# Fitting a nanobody to a cupin domain

A site that mixes aromatic and aliphatic side chains with charged groups and exposed backbone poses a double problem: a binder must cover the nonpolar surface without leaving polar groups buried and unpaired. Here the site belongs to a cupin domain-containing protein from the Bacteroidota/Chlorobiota group, and the binder is a nanobody.

Target sequence: MQIKKITYPSPSEPYSKELLSEISKGVKTTLGTVFLKKGTRIPDKGFSKHPFNEVSIITKGCIEMLNEDESIKGCLRTGSAVYINALEAQAGNVLEDTTLIYILNENTNHKI

Starting nanobody: DVQLVESGGGLVQAGGSLGLSCAASGTLSSNYAMGWYRQAPGKQREMVATSLSADDIFYADSAKGRFTISRDNAKNTVYLQMNSLKPEDTAVYYCNYAEVSWHIIRDKYWGQGTQVTVSS

Residues are numbered sequentially along each chain, not by an antibody scheme. All structures and outcomes are computational predictions, untested by experiment. Each mutant is built on the running best, initially the starting nanobody, and compared with it.

## 1. S101F

In the binder's CDR3 loop, S101 hydrogen bonds to the backbone of target K49. The S101F mutant is superior by the score and becomes the running best. The ring lies against target H50, P51 and F52, and this packing probably outweighs the lost hydrogen bond. Target K28 also loses both its salt bridge with binder D107 and its proximity to the like-charged binder R106.

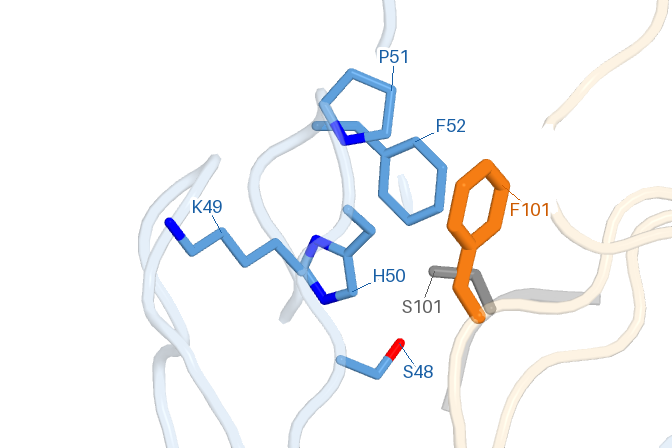
S101F near target S48 to F52, with the old side chain gray, the new one orange and target residues blue. Throughout, dashed lines are the polar contacts of just the one model drawn; the text follows the consensus of the predictions, so the two can differ.

## 2. I105Y

Binder I105 rests against target Y15 and S16, making a backbone hydrogen bond to the latter. Tyrosine here is inferior by the score. It keeps that bond but trades target Y15 for P14, while binder W102 and H103 gain contacts. The position may suit a compact side chain better than a ring.

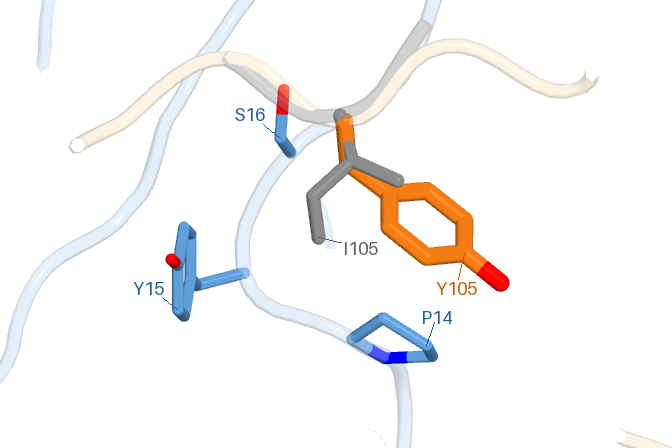
I105Y beside target P14, Y15 and S16.

## 3. W102H and I105T

This mutant replaces binder I105 with threonine and W102 with histidine. The tryptophan touches target I42, P43, S48, M65, I84 and Q90, and its backbone bonds to target Y15 and S48. By the score, the pair is far inferior. The binder cannot be placed reliably, so contacts offer no explanation, and neither substitution can be blamed alone.

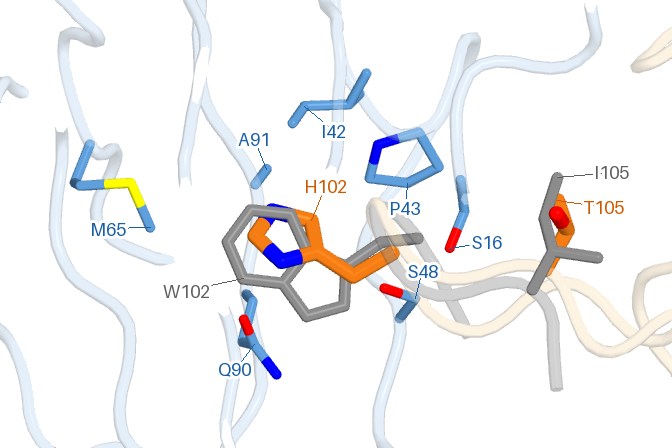
W102H and I105T with target S16, I42, S48, M65 and Q90.

## 4. W102G

Glycine removes the side chain of binder W102, which occupies the largely nonpolar pocket around target I42, M65 and I84. The result is superior by the score, and W102G is carried forward. Only the backbone hydrogen bond to target Y15 remains, so the contacts do not explain the gain. Perhaps glycine lets the loop settle with less strain.

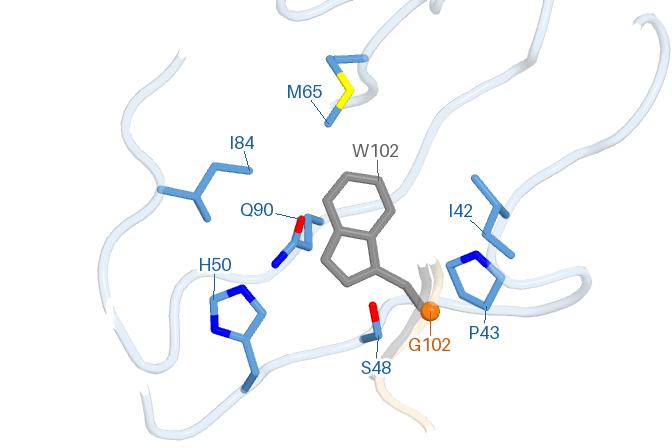
W102G amid target I42, P43, S48, M65, I84 and Q90.

## 5. I104Y

Binder I104 sits among target F52, E54, Y102 and L104. Substituting tyrosine gives a mutant far inferior by the score. The ring retains three of these neighbors but loses E54, and may be too bulky for the space.

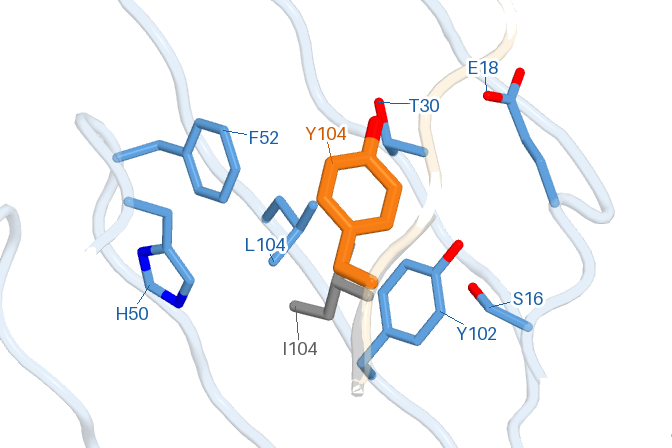
I104Y with target H50, F52, Y102 and L104.

## 6. L52P and R106N

Proline replaces L52 in the binder's CDR2, which touches target Y15, and asparagine replaces R106, which lies on target F52 and forms a salt bridge with target E106. Together they are inferior by the score. The proline makes no lasting contact, and the asparagine only grazes target E18 and F52. Either loss could be responsible.

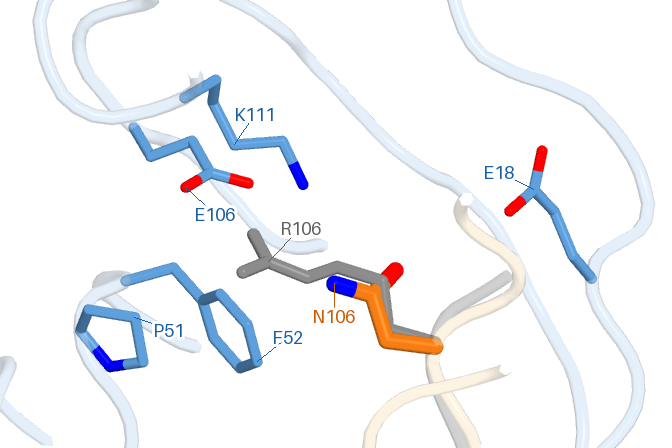
R106N near target E18, F52 and E106.

## 7. L28I and F58Y

Binder L28, in CDR1, has no consistent partner, whereas F58 covers target S12, E13 and P14. With L28I and F58Y, the score is essentially unchanged, and neither is kept. The contacts are also the same, suggesting that the added hydroxyl contributes little.

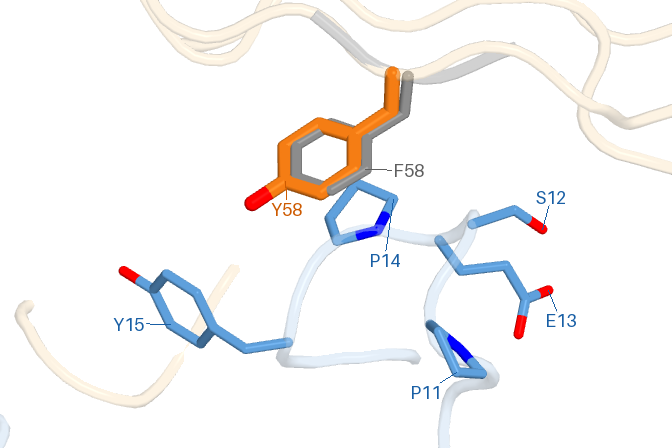
F58Y alongside target S12, E13 and P14.

## 8. I105F

Phenylalanine takes the place of binder I105, the partner of target Y15 and S16. This mutant proves inferior by the score. The ring adds target P14, but the backbone bond to S16 disappears, and binder F58 loses target S12. Both aromatic substitutions fare poorly here, which points to bulk or shape as the cause.

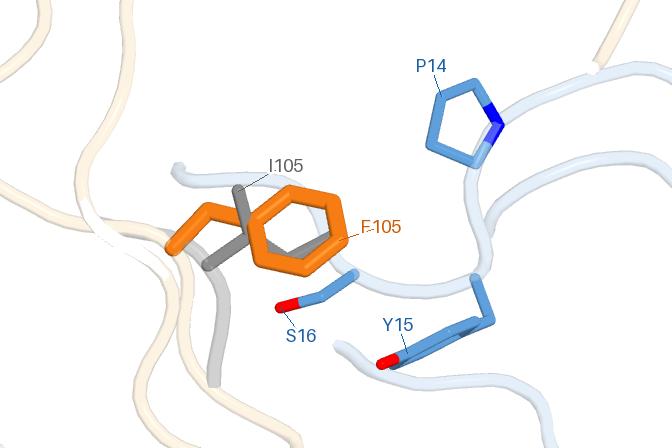
I105F beside target P14, Y15 and S16.

## 9. T50Y and H103F

Binder T50 touches target P14, while H103 contacts target V34 and hydrogen bonds to target E54 and, through its backbone, S16. Combining T50Y with H103F is inferior by the score. The tyrosine still meets P14, but the phenylalanine moves among target L36, I42, I63 and M65. Losing the histidine's hydrogen bonds is a plausible cost, although the two substitutions are not separated.

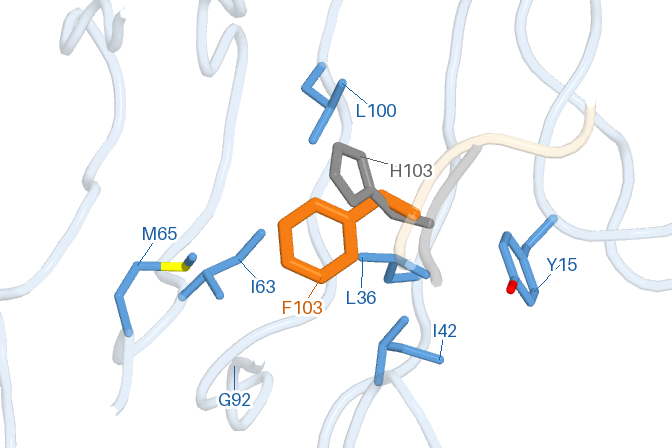
H103F with target L36, I42, I63 and M65.

## 10. D107N

Binder D107 only brushes target E18. Neutralizing it to asparagine leaves the score about level, so the aspartate stays. The contact remains marginal, and charge here probably matters little.

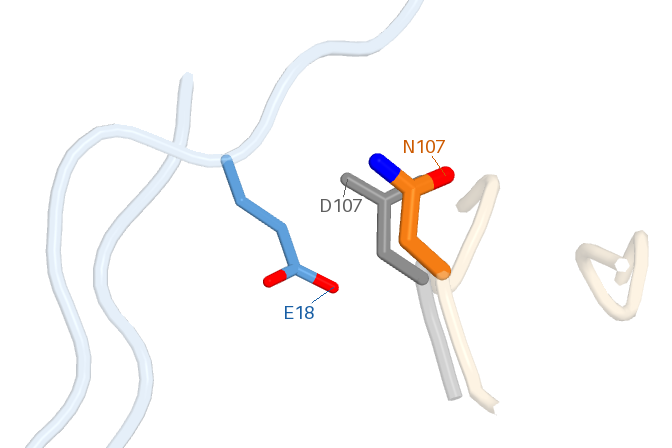
D107N near target E18.

## 11. T50G

This substitution removes the side chain with which binder T50 meets target P14. The glycine mutant is inferior by the score. Position 50 loses its contact and binder F58 loses target S12. Binder M47 now reaches P14, but apparently does not compensate.

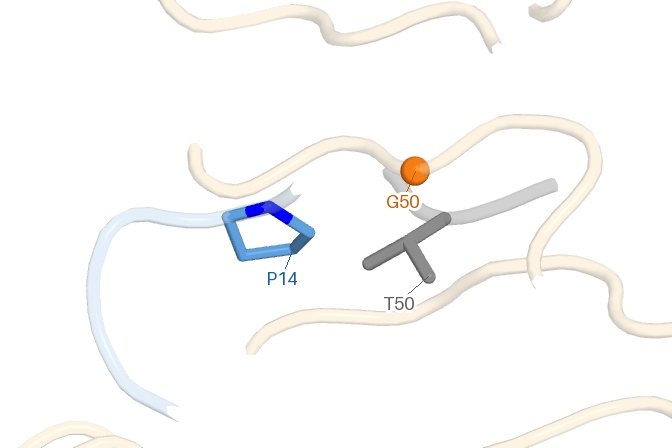
T50G next to target P14.

## 12. Y59S

Binder Y59 makes only glancing contact with target S12. Shrinking it to serine makes no clear difference to the score, and the change is not retained. Serine touches S12 just as lightly, consistent with a peripheral position.

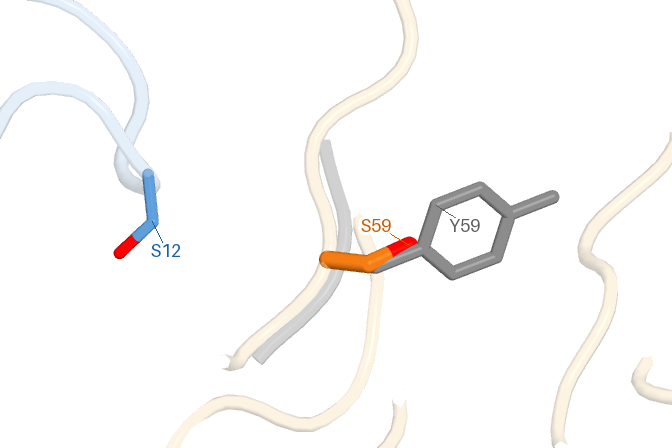
Y59S near target S12.

## 13. I104Q

Glutamine puts a polar side chain where binder I104 meets target F52, E54, Y102 and L104. By the score, it is inferior. It hydrogen bonds to E54 and keeps the other three neighbors, while binder R106 approaches the like-charged target K28. Taken with I104Y, this suggests that the space prefers a compact nonpolar group, and that one hydrogen bond does not repay burying an amide.

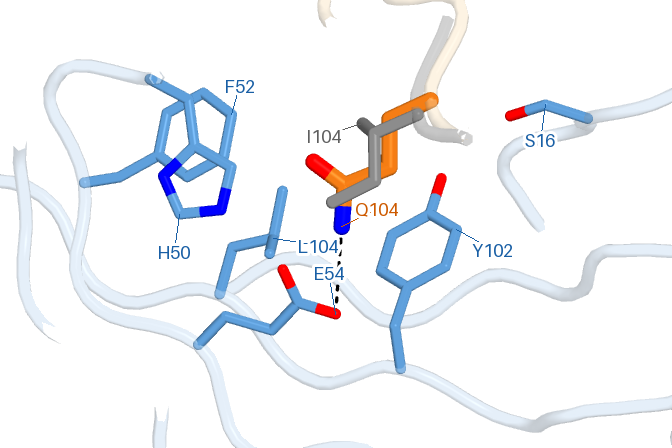
I104Q among target F52, E54, Y102 and L104.

## 14. L52F

Binder L52 leans on target Y15. Enlarging it to phenylalanine yields a design inferior by the score. The ring reaches target P14 as well as Y15, but binder F58 loses target S12 and binder R106 nears target K28. The extra bulk may shift the wider interface.

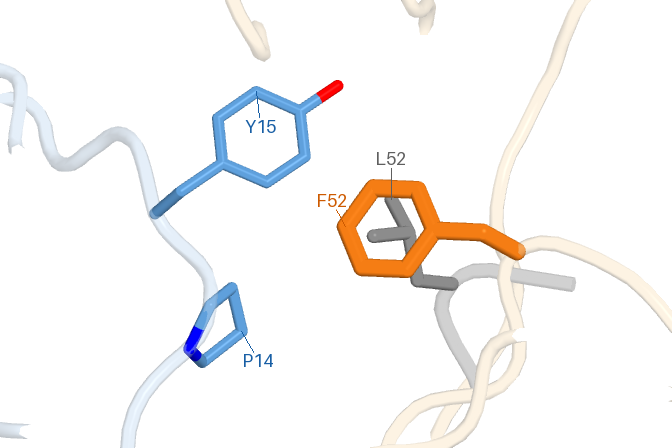
L52F beside target P14 and Y15.

## 15. L52Q

The same leucine, against target Y15, now becomes glutamine. This mutant is also inferior by the score. Glutamine only skims target P14 and Y15, so leucine seems to offer a useful combination of moderate size and nonpolar surface.

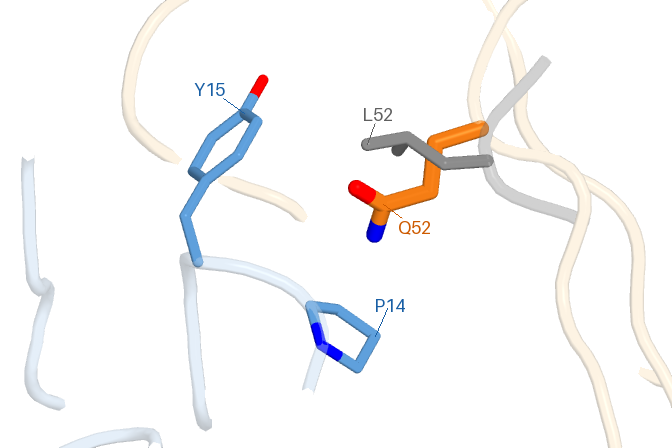
L52Q beside target P14 and Y15.

## 16. F101R and R106Y

Binder F101 lies against target H50, P51 and F52, while R106 touches target F52 and pairs with target E106. The mutant carrying F101R and R106Y is superior by the score and becomes the running best. The new arginine contacts H50 and hydrogen bonds to the backbone of target K49. The tyrosine hydrogen bonds to target K28 and E106 and covers target F52 and L104, although binder I104 loses F52. A neutral hydroxyl may suit these opposite charges because it can both donate and accept, but neither substitution can take sole credit.

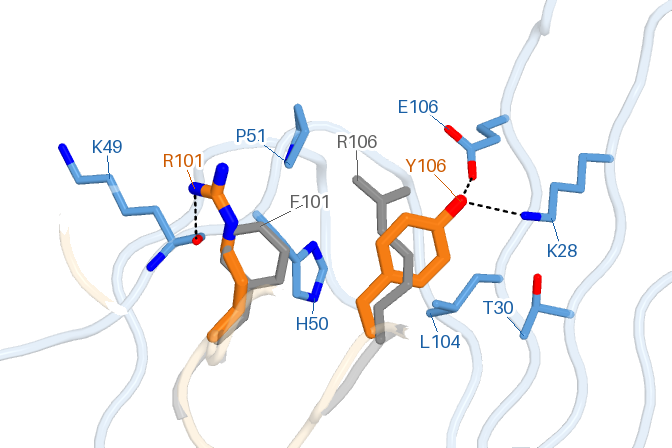
F101R and R106Y with target K28, K49, H50, L104 and E106.

## 17. N31Y and H103P

Tyrosine replaces binder N31, which has no stable contact, and proline replaces H103, which bonds to target S16 and E54 and now touches target L100. The pair is far inferior by the score, and no reliable binding arrangement emerges. Proline lacks both the imidazole and a backbone NH, making it the likelier cause, though N31Y is not excluded.

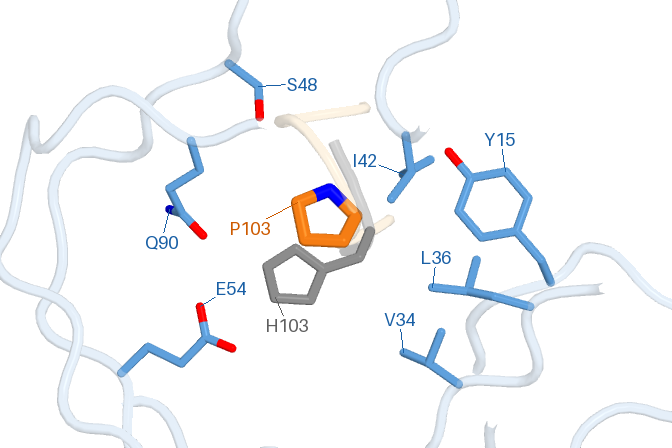
H103P laid onto the earlier design's pose, near target Y15, V34, I42 and E54.

## What the target wants

The best design overall is mutant 16, which differs from the start by S101R, W102G and R106Y. It is far superior to the start by the score, and its interface is predicted with confidence.

Final nanobody: DVQLVESGGGLVQAGGSLGLSCAASGTLSSNYAMGWYRQAPGKQREMVATSLSADDIFYADSAKGRFTISRDNAKNTVYLQMNSLKPEDTAVYYCNYAEVRGHIIYDKYWGQGTQVTVSS

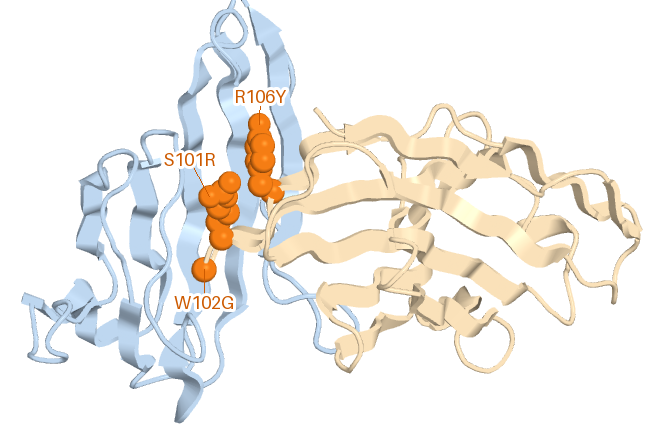
The final complex, with the target pale blue, the binder pale orange and side chains that differ from the start as orange spheres.

The predictions favor an interface carried by binder positions 101 to 106. Backbone hydrogen bonds from G102, H103 and I105 hold this loop against target Y15 and S16. Histidine at 103 supplies a partner for target E54, and isoleucine is preferred at 104 and 105. Glycine is favored over tryptophan at 102 despite making fewer contacts. At the ends, R101 and Y106 are favored as a pair, one reaching the backbone of target K49 and the other bridging target K28 and E106.

A second patch covers target S12 to Y15, using framework M47, threonine at 50, leucine at 52 and an aromatic ring at 58. Binder positions 28, 59 and 107 appear tolerant of the substitutions tried.

The predictions argue against aromatic bulk at binder positions 52, 104 and 105, glutamine at 52 or 104, and removing the side chain at 50. Replacing H103 also looks unfavorable, although that evidence comes only from double mutants.